Design review of a minibinder against an MmcQ/YjbR family DNA-binding protein

Target, an MmcQ/YjbR family DNA-binding protein: MKNRKEVIDYCMTFKDVYEDYPFHDENWTIMRCKDNKKIFACIFLRGDDIWVNIKASPEWIDFWRNAWSSVIPAYHMNKNHWNSLILNGVIPEQDIKRMIAESYDLVKPKGKQKSKRVTENR

Starting binder: QVSRESRDVLIALVIAKEDEDEDISAEALVRIAYSIMRIIEEGGREMTPDELRALFNELVERVKAAQ

Structure prediction before any mutation:
């Protein structure tokens, strides 16, 4: 997995997500959850490589940085919560997918354990 | 004209701040970024990533204080 389209296509397999383009900028694709509008992936070209910023839990953030040289503290995001994935062939595709899925899982709406209220239908 | 690098840094700062701080709207963050771009264009000089971050954070705090 090396190009923008492959990353977007994988992100779009998750439930209720959409692409957002801040400033109408062609270089940045922001993947968001529809219900809460929270960001789970930022896809951008830097130099010759596609970069993906993803959120990681405190228990996994350092594991991934130690596992792959192309997983680094995030480009201009909170380095305590975000990693950058440099898609240059170093990170195996299955681990790229796993890190994106973990980010989605952290960000997606949570309501099952905390709420007994019926969500609004329509 | 604002460089590609400066634009990328500002976009990243807007995204990061939106994610971190629920007390400021995405619309306000975008307006702050456009204001900085205008300062760069009118001043005729680029800013370093550290200068961009510092000015961005200062303007965020000013906007929040005015709310």
């Amino acid at each position: 997995m090396k190009n923008r389209k492959e990353v977007i296509d994988y992100c779009m397999t998750f439930k209720d997500v959409y692409e957002d383009y801040p400033f109408h900028d062609e270089n940045w694709t922001i993947m968001r959850c529809k219900d809460n509008k929270k960001i789970f992936a930022c896809i951008f070209l830097r130099g010759d490589d596609i970069w993906v910023n993803i959120k990681a839990s405190p228990e996994w953030i350092d594991f991934w940085r130690n596992a792959w040289s192309s997983v680094i503290p995030a480009y201009h995001m909170n380095k305590n919560h975000w990693n950058s994935l440099i898609l240059n062939g170093v990170i195996p595709e299955q681990d790229i997918k796993r890190m994106i899925a973990e980010s989605y899982d952290l960000v997606k709406p949570k309501g099952k354990q905390k709420s007994k209220r019926v969500t609004e239908n329509r | 004209q604002v460089s590609r690098e400066s634009r990328d840094v500002l976009i990243a700062l807007v995204i990061a701040k939106e994610d971190e701080d629920e007390d400021i709207s995405a619309e306000a963050l975008v307006r702050i970024a456009y204001s900085i771009m205008r300062i760069i264009e009118e001043g005729g000089r680029e800013m370093t990533p550290d200068e961009l971050r510092a000015l961005f954070n200062e303007l965020v705090e000013r906007v929040k204080a005015a709310q």

All structures and binding effects described here were predicted by a model, and none was measured experimentally.

Step 1. The starting binder, the first baseline, received A12G and A16R in helix 1, where A12 touched target W28, Y75 and H76, and A16 touched target M77. The variant was predicted to bind about equally and was set aside. G12 only grazed target H76, while R16 still met target M77, suggesting that alanine contributed little at position 12.

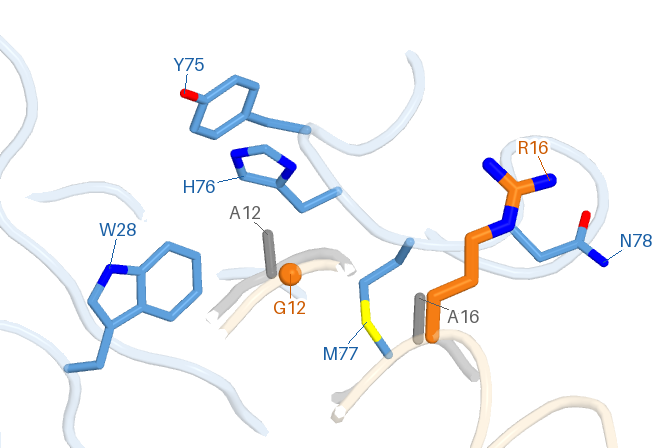
A12G and A16R near target W28, Y75, H76 and M77, with old side chains gray, new ones orange and target residues blue. In every panel, a dashed line is a polar contact in that particular model; some don't hold up in repeat predictions, and the text doesn't count them.

Step 2. E18D shortened a helix 1 residue salt-bridged to target R32, and M37F replaced a helix 2 contact with target F23. Against the target, the pair made for an essentially unchanged binder in the model, and the baseline stayed. Both new residues kept those partners, which may explain the tolerance, although binder D19 lost target W82.

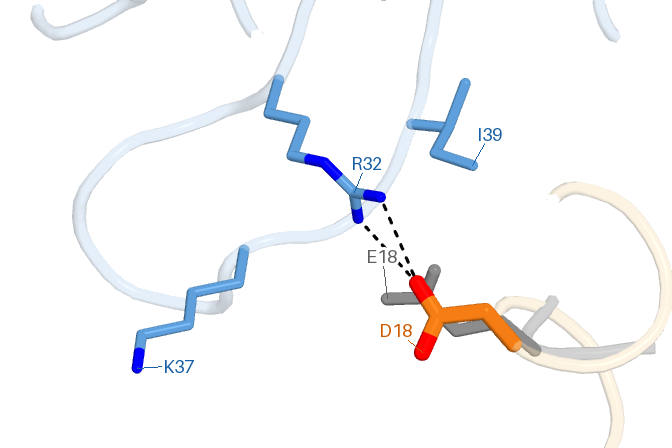
E18D beside target R32, K37 and I39.

Step 3. D8E and E18Q altered helix 1, where D8 hydrogen-bonded to target N27 and W28, and E18 paired with target R32. On this prediction, they would make binding far weaker, and both were dropped. E8 traded its hydrogen bonds for a salt bridge with target R46, and Q18 shifted to target K38 and I39. The longer acid may have overreached its site, though either mutation could have been responsible.

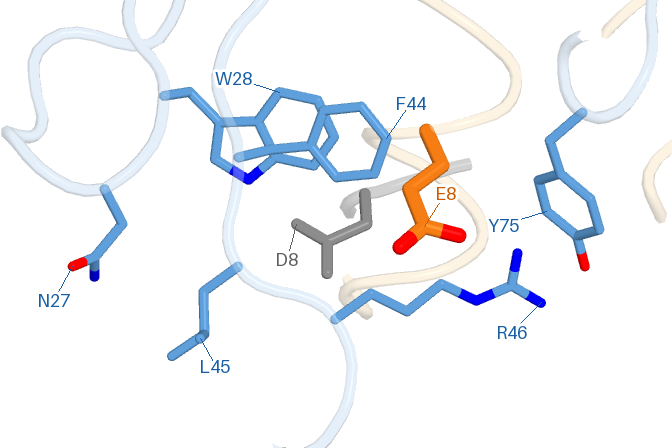
D8E with target N27, W28, R46 and Y75.

Step 4. A12E and L13H replaced the alanine against target W28, Y75 and H76 and a helix 1 leucine that only brushed H76. Predicted binding was about equal, so neither was kept. E12 formed a salt bridge with target R46, and H13 settled against target H76, which binder V9 no longer reached. Gains and losses may have cancelled.

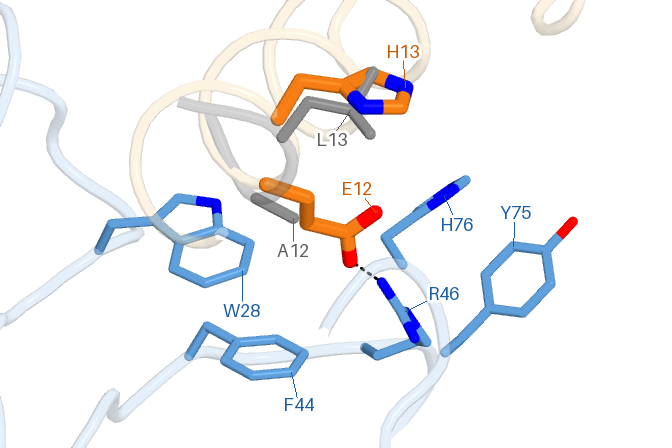
A12E and L13H near target W28, R46 and H76.

Step 5. D8Q changed the hydrogen-bonding partner of target N27 and W28, and V9Q changed its neighbour, which lay against target H76. The mutations made for a worse predicted binder and were discarded. Q9 retained its contact, but Q8 scarcely met either partner, and binder R4 lost its salt bridge to target D25. Like glutamate, glutamine was perhaps too long for position 8.

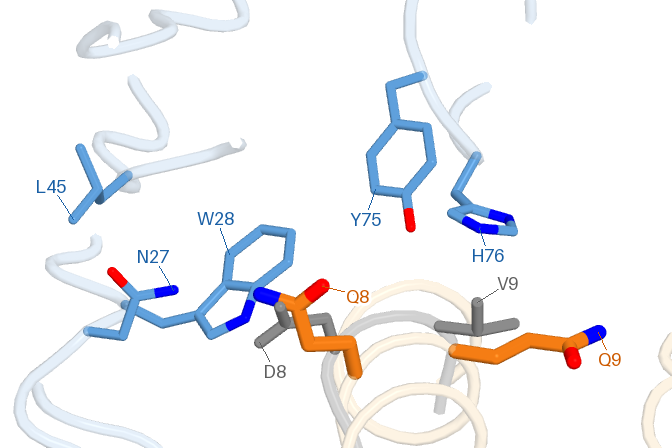
D8Q and V9Q with target N27, W28 and H76.

Step 6. D19K reversed the charge of a helix 1 residue hydrogen-bonded to target W82, and V30F enlarged a helix 2 contact with target F23. On this prediction, binding would be far weaker, and the baseline stood. The binder could not be placed reliably, so no contacts explained the result. Repulsion from nearby target K55 or crowding by the new ring remained conjectures.

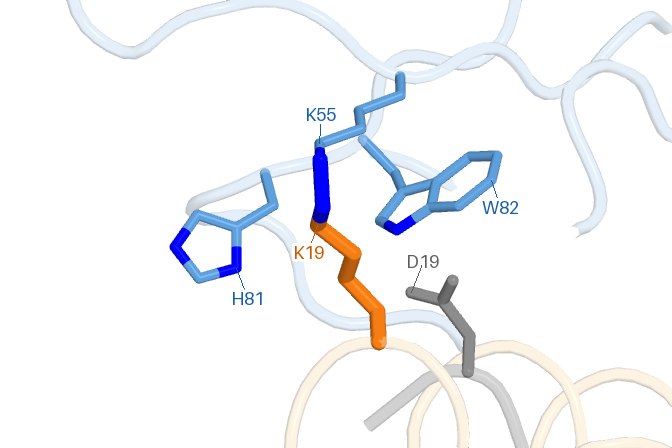
D19K beside target K55, H81 and W82.

Step 7. I11G removed a helix 1 side chain nestled against target F23, D25 and W28, while R53Q changed a helix 3 residue hydrogen-bonded to target H76. The variant was predicted to bind worse and was dropped. Q53 preserved the hydrogen bond, but G11 hardly reached the aromatic rings. Lost hydrophobic packing and glycine's poor helix propensity were the likelier causes.

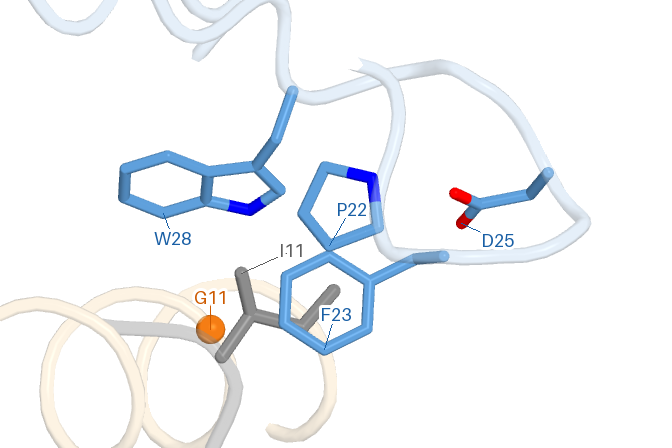
I11G with target F23, D25 and W28.

Step 8. E18M replaced the acid paired with target R32, and A33M lengthened a helix 2 residue touching target F23. In the model this made for a practically unchanged binder, and neither mutation was adopted. Both methionines lay against target F23, while binder Y34 lost it. The salt bridge seemed dispensable, at least with new nonpolar contact available.

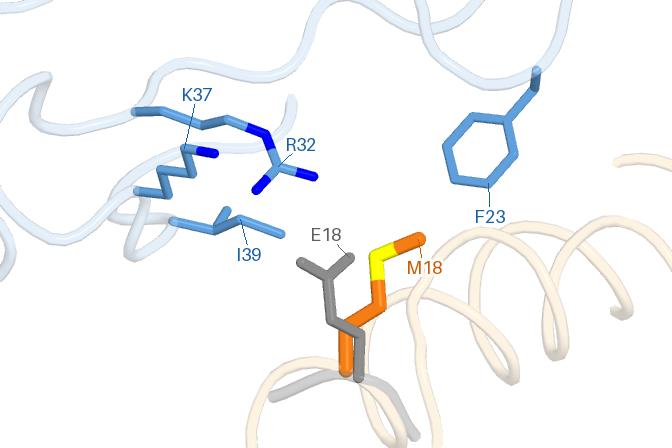
E18M near target F23, R32 and I39.

Step 9. D8N neutralized the residue bonded to target N27 and W28, and Y34R replaced a helix 2 ring resting on target F23. On this prediction, binding would be little different, so the baseline remained. N8 kept those hydrogen bonds and reached the backbone of target L45, while R34 bonded to the backbone of target F23. Shape appeared to matter more than charge at position 8, and losing the bridge from binder R4 to target D25 was tolerated.

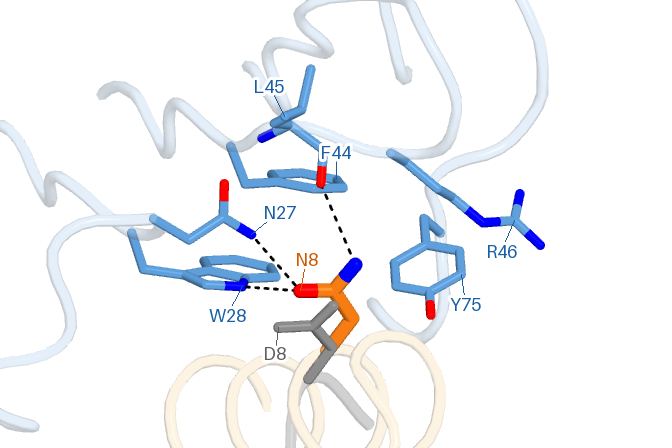
D8N among target N27, W28, L45 and Y75.

Step 10. D8S shortened the partner of target N27 and W28, and P49E replaced a helix 3 proline at the fringe of target H76. The variant was expected to bind worse and was not kept. E49 hydrogen-bonded to target H76, but S8 bonded only to target W28, and binder A16 lost target M77. Serine was possibly too short to stand in for aspartate.

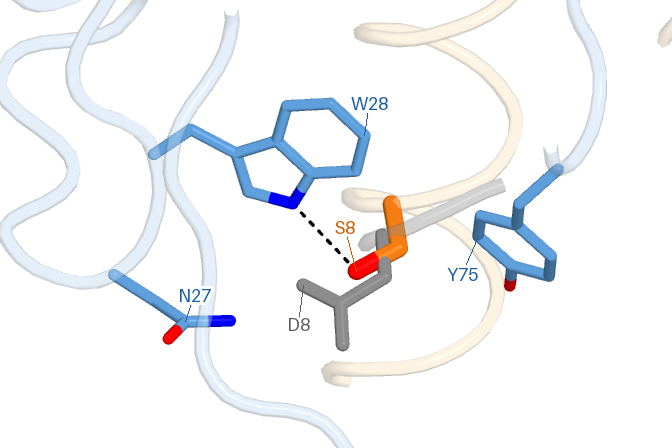
D8S beside target N27, W28 and Y75.

Step 11. V9A and R53N trimmed residues that met target H76, through nonpolar contact and a hydrogen bond respectively. They made for much the same predicted binder, leaving the baseline in place. A9 still touched the histidine, whereas binder N53 had no lasting contact, so the arginine's hydrogen bond was probably not essential.

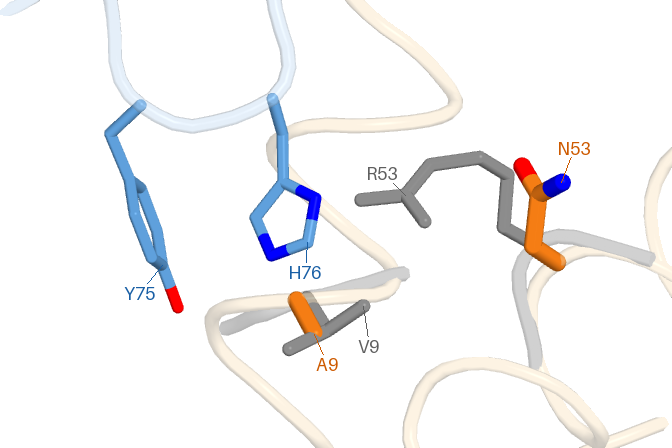
V9A and R53N near target Y75 and H76.

Step 12. D8S was paired with R53D, altering the residues hydrogen-bonded to target N27 and W28 and to target H76. On this prediction, the pair would weaken binding, and it was dropped. S8 again held only target W28, and D53 made no stable contact. Since step 11 tolerated a disengaged position 53, serine was the stronger suspect.

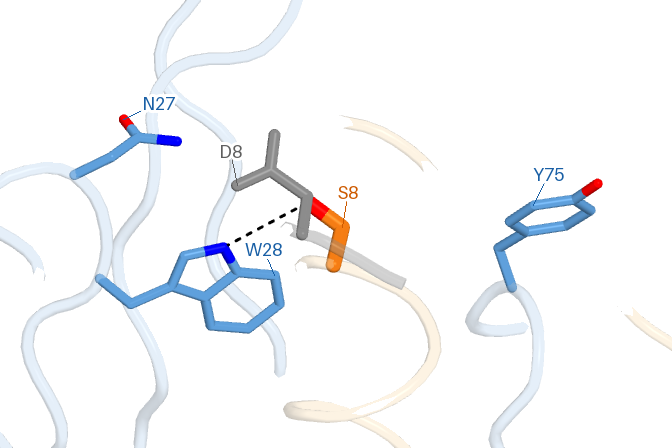
D8S with target N27, W28 and Y75.

Step 13. A12M enlarged the alanine facing target W28, Y75 and H76, and Y34F removed the hydroxyl from a ring touching target F23. The variant was predicted to bind better and became the baseline. M12 lay against target W28, F44 and H76, F34 added target H24, and binder I15 gained target F23 as binder A33 lost it. Fuller hydrophobic packing plausibly helped, though neither mutation was tested alone.

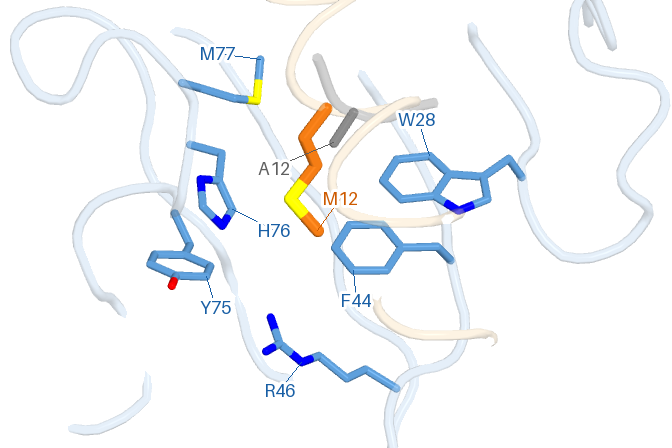
A12M among target W28, F44, Y75 and H76.

Step 14. D8L and M12I changed the aspartate, now hydrogen-bonded only to target W28, and the methionine against target W28, F44 and H76. They made for a far worse binder in the model and were discarded. L8 touched target W28, F44 and R46 without hydrogen bonding, and I12 met only target H76 and M77. Losing the polar anchor and introducing a branched side chain may both have hurt.

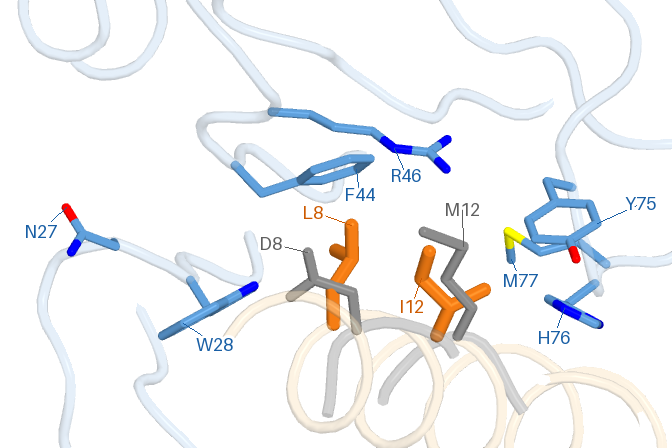
D8L and M12I with target W28, F44, R46 and H76.

Step 15. M12W and E18I replaced that same methionine, against target W28, F44 and H76, and the partner of target R32. On this prediction, binding would be far weaker, so the baseline held. W12 added target Y75 and M77, and I18 moved to target I39, but binder D8 lost its hydrogen bond to target W28. The bulky indole may have displaced its neighbours, although a cost from I18 could not be excluded.

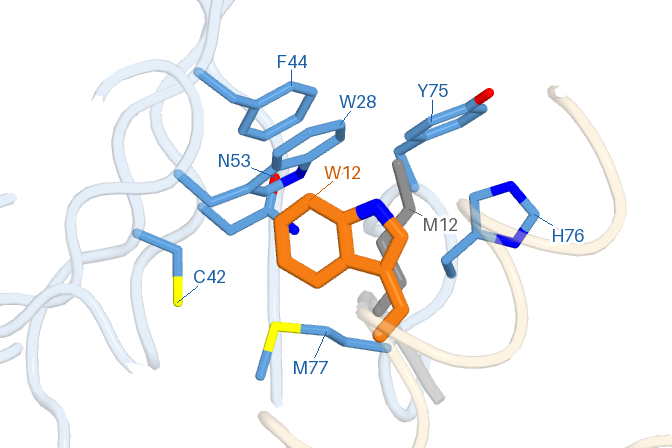
M12W among target W28, F44, Y75, H76 and M77.

Step 16. L13R and A16S put polar side chains where leucine had skimmed target H76 and alanine had touched target M77. The variant was predicted to bind better, and both mutations entered the baseline. R13 hydrogen-bonded to the backbone of target H76, and S16 to that of target N78 while retaining M77. Binder M12 shifted from target F44 to M77. Together, the mutations probably secured this target loop through its main chain.

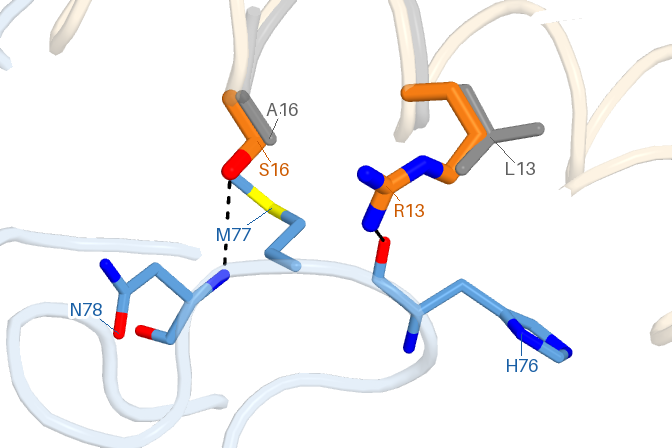
L13R and A16S along target H76, M77 and N78.

Step 17. A33M and R53E changed residues in helices 2 and 3 that by then had no persistent target contact. They made for a better predicted binder and were carried forward. M33 reached target F23, and E53 hydrogen-bonded to target H76. Re-engaging both target loops was the likely benefit, but the mutations' shares were not separated.

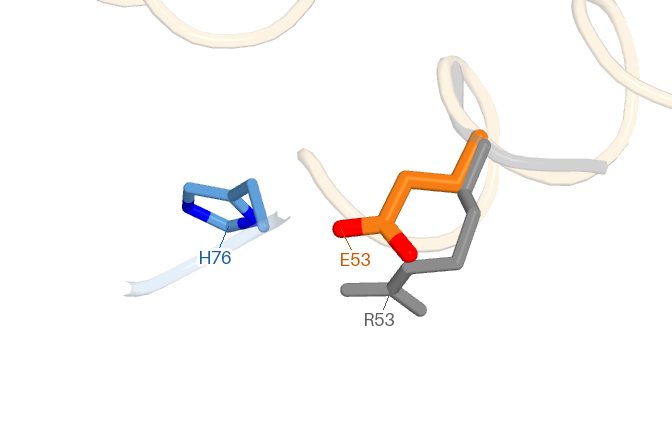
R53E beside target H76.

The best design came from step 17. It carried A12M, L13R, A16S, A33M, Y34F and R53E, and was predicted to bind far better than the start.

Final binder: QVSRESRDVLIMRVISKEDEDEDISAEALVRIMFSIMRIIEEGGREMTPDELEALFNELVERVKAAQ

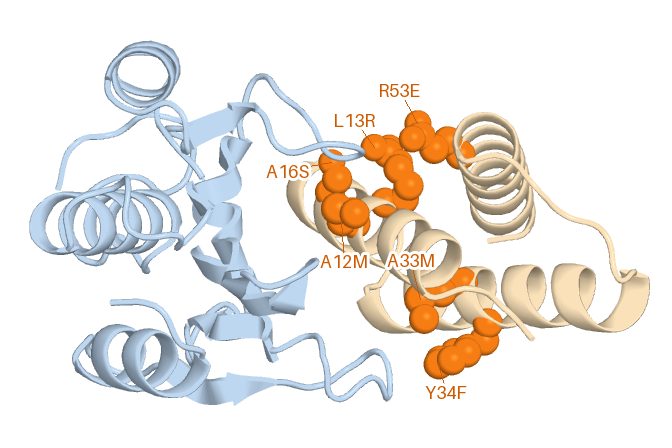
The final complex, with the target pale blue, the binder pale orange and side chains that differ from the start as orange spheres.

The predictions favored a hydrophobic face on binder helix 1, with I11, M12 and I15 together covering target F23, W28 and M77, and helix 2 adding V30, M33 and F34 around target F23 and H24. They also favored hydrogen bonds to the target loop from H76 to N78, supplied by binder R13, S16, E20 and E53. Position 8 appeared to need aspartate or the similarly shaped asparagine, hydrogen-bonded to target W28. Binder R4 and R7 paired with target D25, E18 with target R32, and D19 with target K55, although the R4 and E18 bridges could each be lost without a net predicted cost.

The predictions disfavored variants with longer, shorter or nonpolar residues at binder position 8, glycine at 11, isoleucine or tryptophan at 12, glutamine or isoleucine at 18, or D19K with V30F. Because every mutation came with a partner, these cautions were firmest at position 8, where the pattern recurred across different pairings.